# Fitting a nanobody to a four-helix bundle

A helical surface that mixes aromatic, aliphatic and charged side chains poses a double problem: a binder must cover the nonpolar patches while leaving the charges either paired or in water. The site here was such a surface, on a four-helix bundle protein from the Bacteroidota/Chlorobiota group.

Target sequence: MDFREARELFEELSRTRQQELLADLIESAVRYARIRANWYLADPEGRREMEELRTRAHNALIDNFNILARNMRKEGEDIGWWQRLGQNRQRIGDFACYIHCILGLKAG

Starting nanobody (VHH): QVQLVESGGGLVQAGGSLRLSCTASGRTDDIFIIAWFRQAPGKERDRVSAINWNVDVAWYHDSVKGRFTISRDNAKNTVYLQMNSLKPEDTAVYYCAAKLKENREDPDNFGYWGQGTQVTVSS

Co-folded model of the target and the binder:
């Protein structure tokens, strides 16, 4: 997933009526992105020490994606965005990092 | 293909400051991590600091933590190393290096390197 793809996807997702669930998703995405970034910077010992934390944050992110998608479908909103992610753990992780980047530019 | 150019090295008295710059060009969208390394005469090359290209998270070697700060300006494709409270032990050639997205799973693989810039800290 590249930045252009992620920005387009995030703009589409941001139009949802499910704004409280979107806020929960964004929070878990930012948290996961920071943990993953630290993991990639760490040596092998540091990676092992953070593995449980990384796994829990990744699973929480996936749970929030599923909750948002389920509620959007229930309310008749398009969920093509979730199907395009393919429930691929790496693509989900990359998207979370791009969300962090997109929000950082807006906050900065 | 990525090109890296360092600048900002020089001679400084102990306790002084320098700011190194690493400017990337070419396929900068492929960059995952930028790191600063240093190599003193007769020593192995050591990782000093590293930053994710797209996420504002950084790492510091314990010997420089609190004295050095890594930062990025993505509009200029540039990573900076602000070096404060410099010590004679910080004397080395400083290199910037890039890890591409395709190599992100290997903690030690940096595929692209700058030519280096000399930093000399006198007593």
């Amino acid at each position: 997933m590249d930045f252009r793809e992620a920005r387009e996807l995030f703009e589409e997702l941001s139009r949802t009526r499910q704004q409280e669930l979107l806020a929960d998703l964004i929070e878990s995405a930012v948290r996961y992105a920071r943990i993953r970034a630290n993991w990639y910077l760490a040596d092998p010992e540091g990676r092992r020490e953070m593995e449980e934390l990384r796994t829990r944050a990744h699973n929480a992110l996936i749970d929030n994606f599923n909750i948002l998608a389920r509620n959007m479908r229930k309310e008749g909103e398009d969920i093509g965005w979730w199907q395009r992610l393919g429930q691929n753990r790496q693509r989900i992780g990359d998207f979370a990092c791009y969300i962090h980047c997109i929000l950082g530019l807006k906050a900065g | 293909q990525v090109q890296l150019v360092e600048s900002g090295g020089g001679l400084v008295q102990a306790g002084g400051s320098l700011r190194l710059s690493c400017t990337a060009s070419g396929r900068t969208d492929d960059i995952f991590i930028i790191a600063w390394f240093r190599q003193a005469p007769g020593k192995e090359r050591d990782r000093v600091s590293a930053i994710n290209w797209n996420v504002d998270v950084a790492w510091y070697h314990d010997s420089v933590k609190g004295r050095f700060t890594i930062s990025r300006d993505n509009a200029k494709n540039t990573v900076y190393l602000q070096m404060n409270s410099l010590k004679p032990e910080d004397t080395a050639v400083y290199y910037c290096a890039a890890k591409l997205k395709e190599n992100r799973e290997d903690p030690d693989n940096f595929g692209y390197w700058g030519q280096g810039t000399q930093v000399t800290v006198s007593s």

Residues are numbered sequentially along each chain, not by an antibody scheme. All structures and mutation effects came from computation, and none from experiment.

## Trial 1

N52A, R104A and P107G together were predicted to diminish binding sharply relative to the starting design. In the binder, N52 had hydrogen-bonded to the backbone of target A37, R104 had formed a salt bridge with target D94, and P107 had rested on target P44 and R47. The variant could not be placed reliably. Lost polar contacts and a more flexible CDR3 may both have contributed.

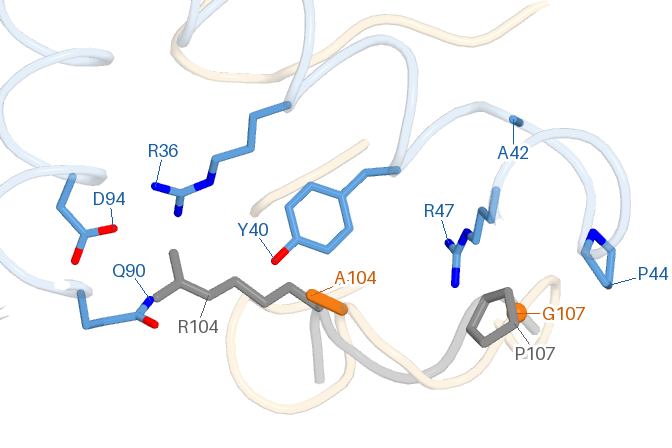
R104A and P107G near target P44, R47 and D94, with old side chains gray, new ones orange and target residues blue. In every panel, a dashed line is a polar contact in that particular model; the discussion ignores those that don't recur across predictions.

## Trial 2

With V57F and A58R, predicted binding was weaker than at the start. In CDR2, V57 had lain against target R34, A37 and N38, while A58 only grazed target L41. Both replacements added bulk, but without a dependable pose neither could be singled out as the cause.

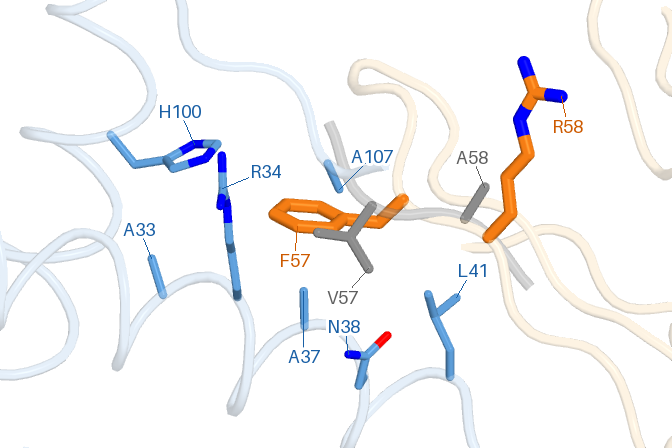
V57F and A58R beside target R34, A37, N38 and L41.

## Trial 3

D56G, V57F and K99I were predicted to stabilize the complex, giving the best design so far. Binder F57 kept contact with target R34 and A37 and reached target H100 and A107, a broad patch plausibly suited to a flat ring. Binder G56 made only marginal contact, and I99 in CDR3 had no consistent partner.

The nanobody also shifted. Its N52 lost the hydrogen bond to target A37, while its framework R47 gained one to the backbone of target A42. All three mutations were carried forward, their separate contributions unresolved.

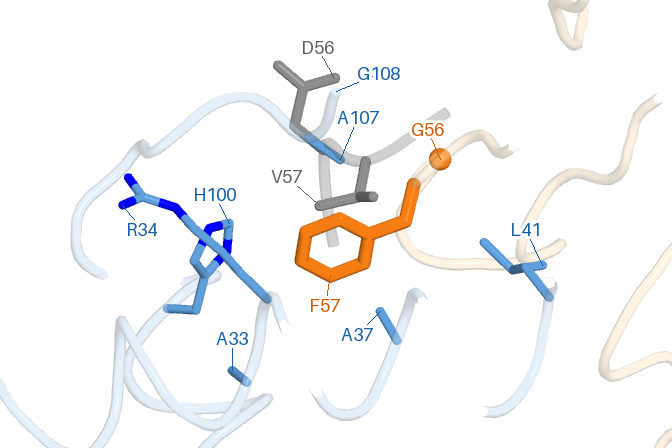
V57F and D56G with target R34, A37, H100 and A107.

## Trial 4

Adding I51Y and D108M made predicted binding far weaker. Binder I51 had scarcely reached target L41, but D108 in CDR3 had formed a salt bridge with target R47, which neutral methionine cannot do. No reliable pose emerged to separate that loss from any crowding by the tyrosine.

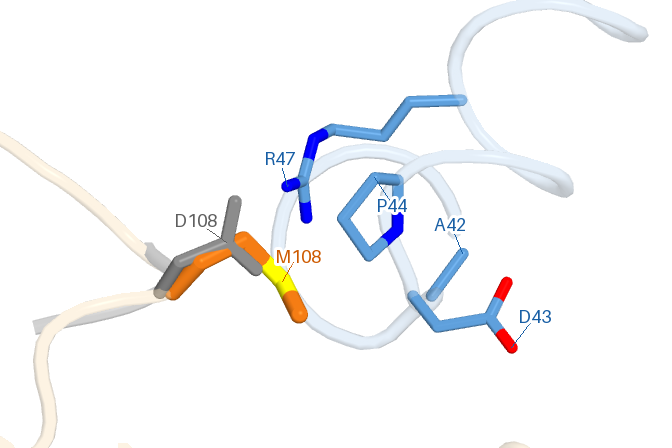
D108M laid onto the earlier design's pose, near target P44 and R47.

## Trial 5

F57D alone was predicted to destabilize the complex severely. The binder's ring had covered target R34, A37, H100 and A107, and without it the placement became uncertain. Although target R34 offered a positive charge, a small carboxylate that is costly to strip of water was probably a poor substitute.

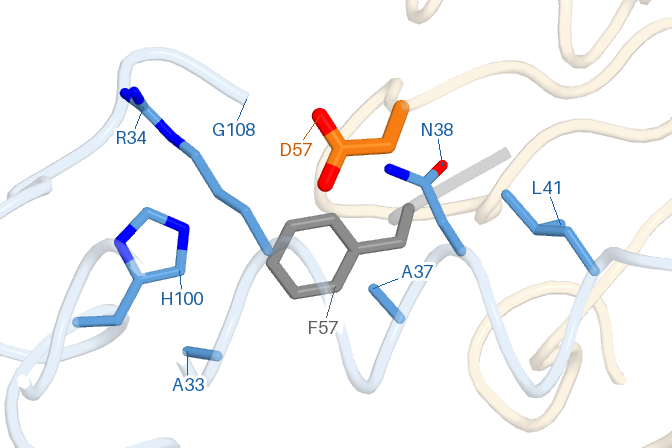
F57D near target R34, A37 and H100.

## Trial 6

F57Y, W59H and R104N left predicted binding essentially unchanged and were not kept. Binder Y57 preserved the ring's contacts and added a hydrogen bond to target H100. The smaller H59 in CDR2 held target L41 but lost target A42 and D43, while binder N104 lay against target Y40 without the former salt bridge.

Binder N52 regained its hydrogen bond to the target backbone as binder R47 lost its own. Gains and losses may have cancelled, and the salt bridge to target D94 appeared dispensable in this combination.

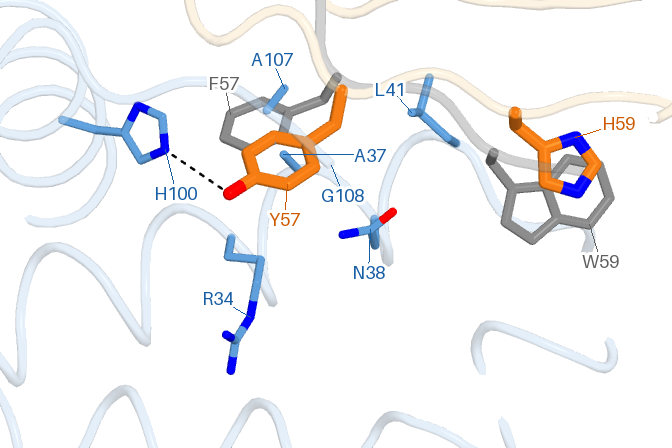
F57Y and W59H with target R34, A37, L41 and H100.

## Trial 7

I33V with A58R was predicted to boost binding, and both entered the best design so far. In CDR1, the shorter V33 kept target L41 but released target Y40. Binder R58 extended its light contacts to target A107 and G108. These small changes did not clearly explain the gain. The binder now carried both mutations from trial 2, suggesting that their effect depended on the surrounding sequence.

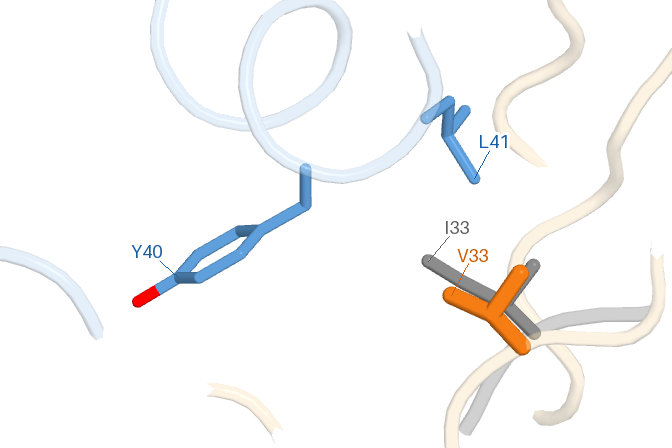
I33V beside target Y40 and L41.

## Trial 8

Predicted binding was much weaker after R104L, E105R and D108G. In CDR3, R104 and D108 had formed salt bridges with target D94 and R47 respectively, and E105 had hydrogen-bonded to target Y40 and Q90. The variant had no trustworthy pose. Removing two charges and reversing another probably spoiled the loop's match to this polar surface.

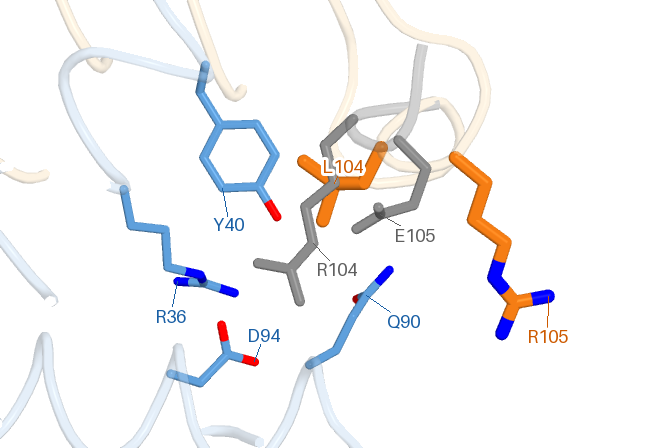
R104L and E105R laid onto the earlier design's pose, near target R36, Y40, Q90 and D94.

## Trial 9

F32L and R104A were predicted to diminish binding greatly. Both new binder side chains touched target Y40, but alanine could supply neither arginine's salt bridge with target D94 nor its hydrogen bond to target Q90. The nanobody moved, and its R47 left target A42 and D43. Nonpolar contact apparently did not compensate, although loss of the CDR1 ring may also have mattered.

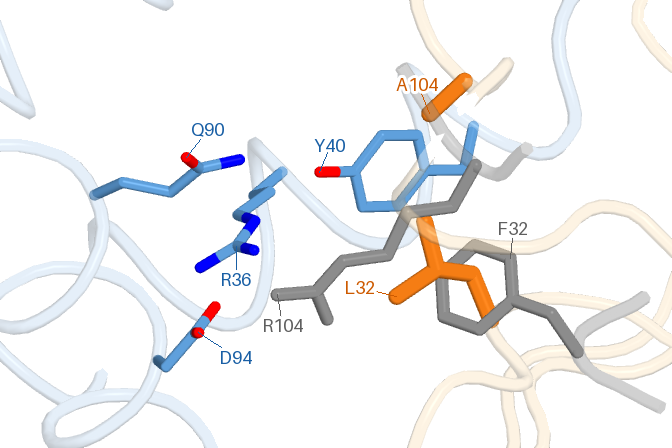
R104A and F32L with target Y40, Q90 and D94.

## Trial 10

The pair V33L and W59R was predicted to destabilize the complex markedly. Both original binder residues had pressed against target L41, with W59 also spanning target A42 and D43. The new arrangement could not be modelled with confidence. A larger aliphatic group and a charge in place of the indole may have disrupted the packing around that leucine.

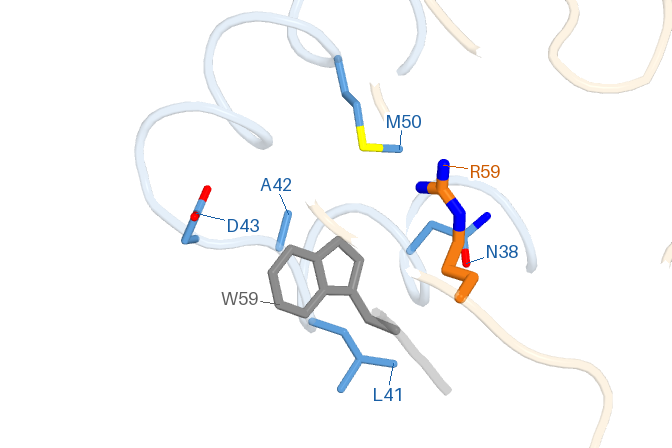
W59R near target L41, A42 and D43.

## Trial 11

A50Y by itself gave far weaker predicted binding. The methyl group of this CDR2 alanine had sat directly against target L41. Tyrosine was probably too large for the space, though no credible pose was available to show a clash.

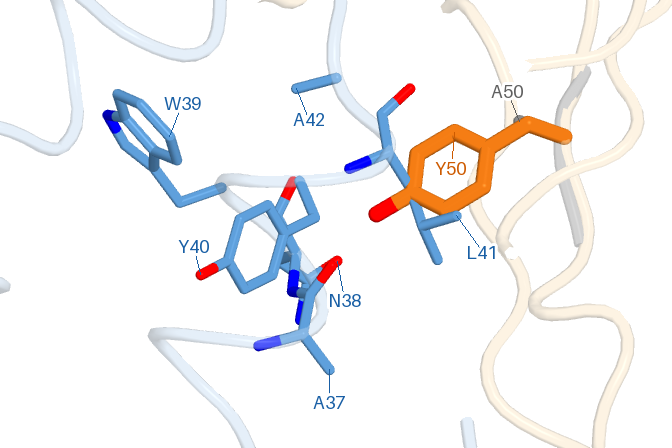
A50Y laid onto the earlier design's pose, beside target Y40, L41 and A42.

## Trial 12

W53L made predicted binding stronger and was retained in the best design so far. Neither side chain at this CDR2 position contacted the target consistently. Elsewhere, binder V33 recovered contact with target Y40, binder R104 gained a backbone hydrogen bond to that tyrosine, and binder E105 lost its hydrogen bond to target Q90. The benefit was presumably indirect, perhaps through the way the loops settled.

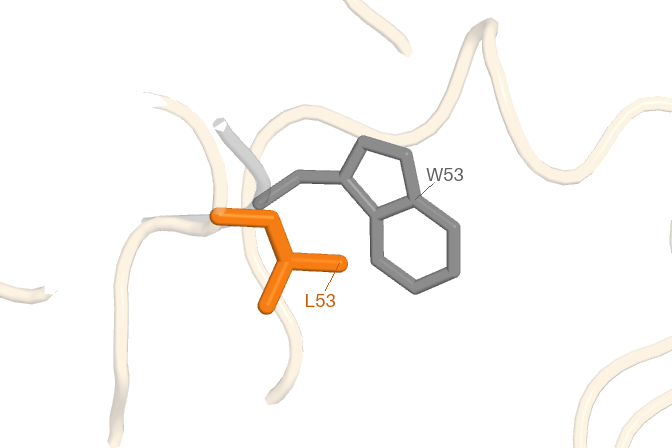
W53L, with no target residue close enough to be drawn.

## Trial 13

F32W combined with F57L was predicted to diminish binding substantially. Binder F32 had leaned on target Y40, and binder F57 had spanned target R34, A37, H100 and A107. Enlarging one ring or removing the other could each have harmed the fit, and the uncertain pose did not distinguish them.

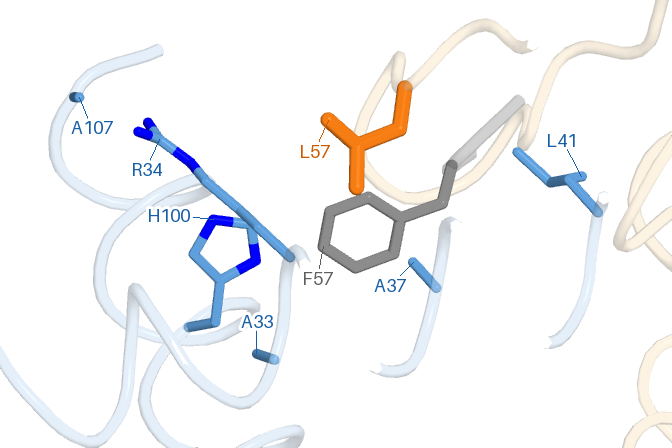
F57L among target R34, A37, H100 and A107.

## Trial 14

After D106E, predicted binding was far weaker. In CDR3, D106 had only brushed target Y40, and glutamate found no steady partner. Binder V33 and R104 lost their recently gained contacts with target Y40, although binder R104 and E105 regained hydrogen bonds to target Q90 and Y40 respectively. The extra methylene may have rearranged the loop, but the contacts did not explain so large a drop.

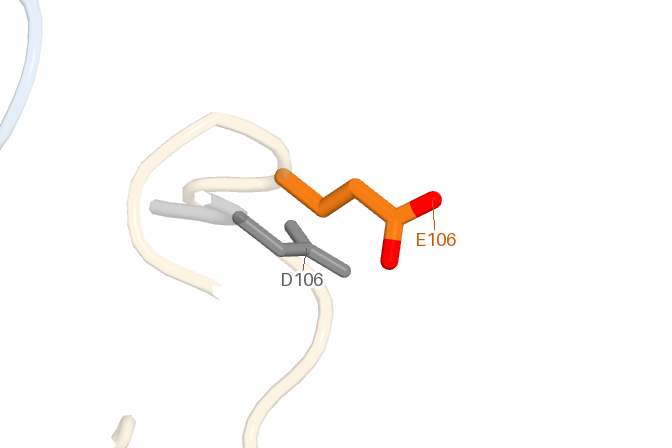
D106E, with no target residue near enough to be shown.

## Trial 15

D106S and D108Y were predicted to destabilize the complex strongly, and no convincing pose resulted. Binder D106 had made little direct contact, whereas binder D108 had paired with target R47. As in trials 4 and 8, loss of that salt bridge was a plausible cause, but another mutation accompanied it.

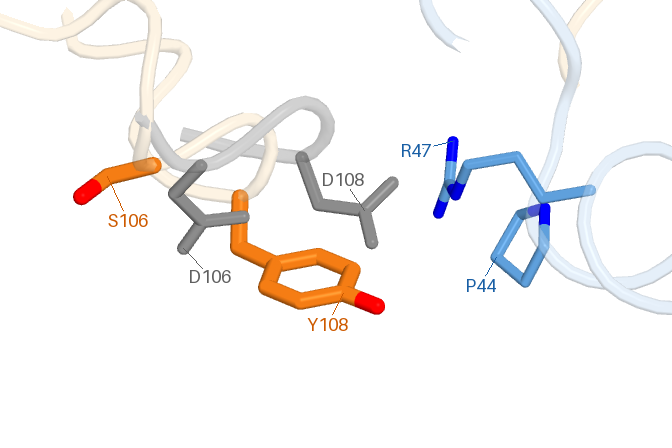
D108Y and D106S laid onto the earlier design's pose, near target P44 and R47.

## Trial 16

F57V and R58A, both returns to starting residues, made predicted binding much weaker. Binder V57 touched target A37 and N38 but fell short of target R34, H100 and A107, while binder A58 merely skimmed target L41. Binder V55 picked up target A33 and R34, but binder R47 lost its hold on target A42. The ring's lost reach was a likely contributor.

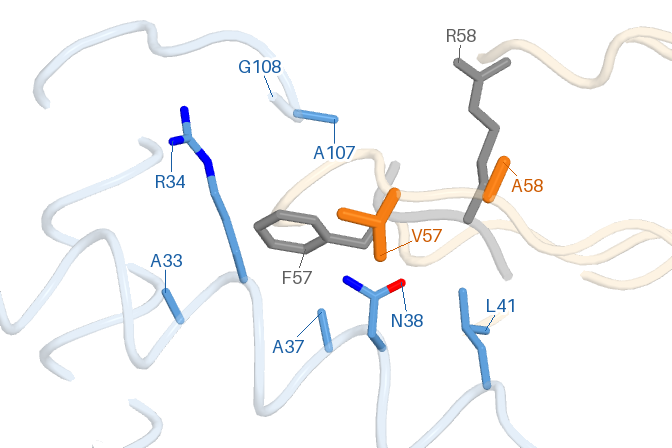
F57V and R58A with target R34, A37, N38 and L41.

## Trial 17

Together, V55I, R104A and P107G were predicted to diminish binding steeply. Binder V55 had lightly touched target C97, H100 and A107. In CDR3, R104 had paired with target D94, and P107 had nestled against target W39, Y40 and R47. The variant's placement was unreliable. The same CDR3 mutations appeared in trial 1, casting suspicion on them without clearing V55I.

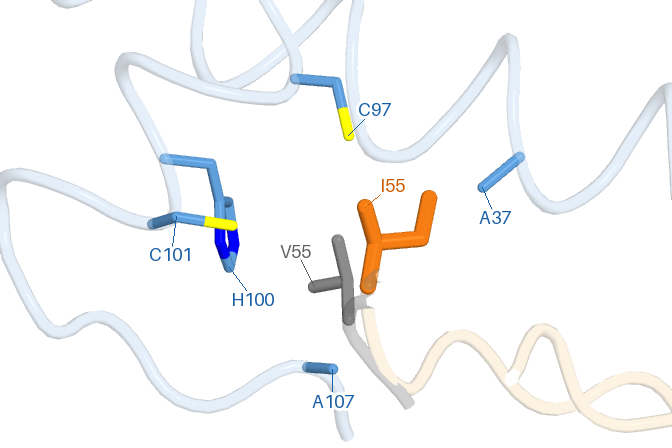
V55I laid onto the earlier design's pose, near target C97, H100 and A107.

## Trial 18

With F57I alone, predicted binding was far weaker. The binder's ring had lain across target R34, A37, H100 and A107, whereas isoleucine yielded no dependable pose. Since both residues are hydrophobic, the patch probably needed the size and flat shape of an aromatic side chain.

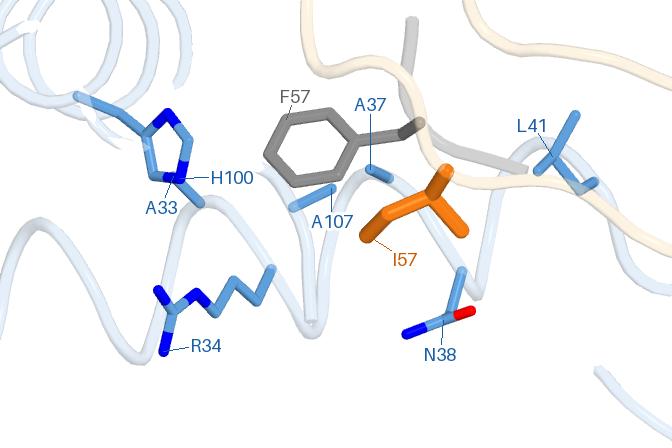
F57I beside target R34, A37, H100 and A107.

## The final design and what the target favors

The best design overall came from trial 12 and carried I33V, W53L, D56G, V57F, A58R and K99I. Its predicted binding was far stronger than the starting nanobody's, and its interface was modelled with confidence.

Final sequence: QVQLVESGGGLVQAGGSLRLSCTASGRTDDIFVIAWFRQAPGKERDRVSAINLNVGFRWYHDSVKGRFTISRDNAKNTVYLQMNSLKPEDTAVYYCAAILKENREDPDNFGYWGQGTQVTVSS

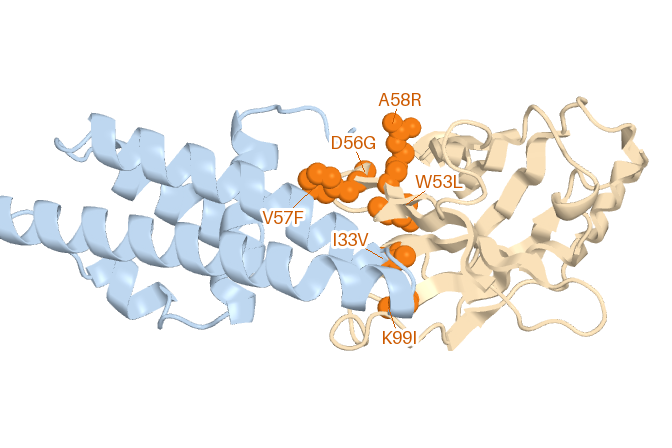
The whole final complex, with the target pale blue, the binder pale orange and side chains that differ from the start as orange spheres.

The predictions favored an aromatic ring at binder position 57, covering target R34, A37, H100 and A107. Phenylalanine served, and tyrosine was tolerated in one combination. Around target Y40 and L41, they favored close nonpolar packing by binder F32, V33, W59 and a small A50, with framework R47 hydrogen-bonding to the adjacent target backbone.

In CDR3, the favored arrangement set R104 against target D94, D108 against target R47, and the ring of P107 against target W39, Y40 and R47. None of these binder residues was mutated alone, so their individual importance remained an inference.

The predictions argued against aliphatic or acidic residues at binder position 57, bulk at 50, and stripping CDR3 of its charges. They also preferred leucine to tryptophan at binder position 53 and aspartate to glutamate at 106, so positions with little target contact could not be assumed free to vary.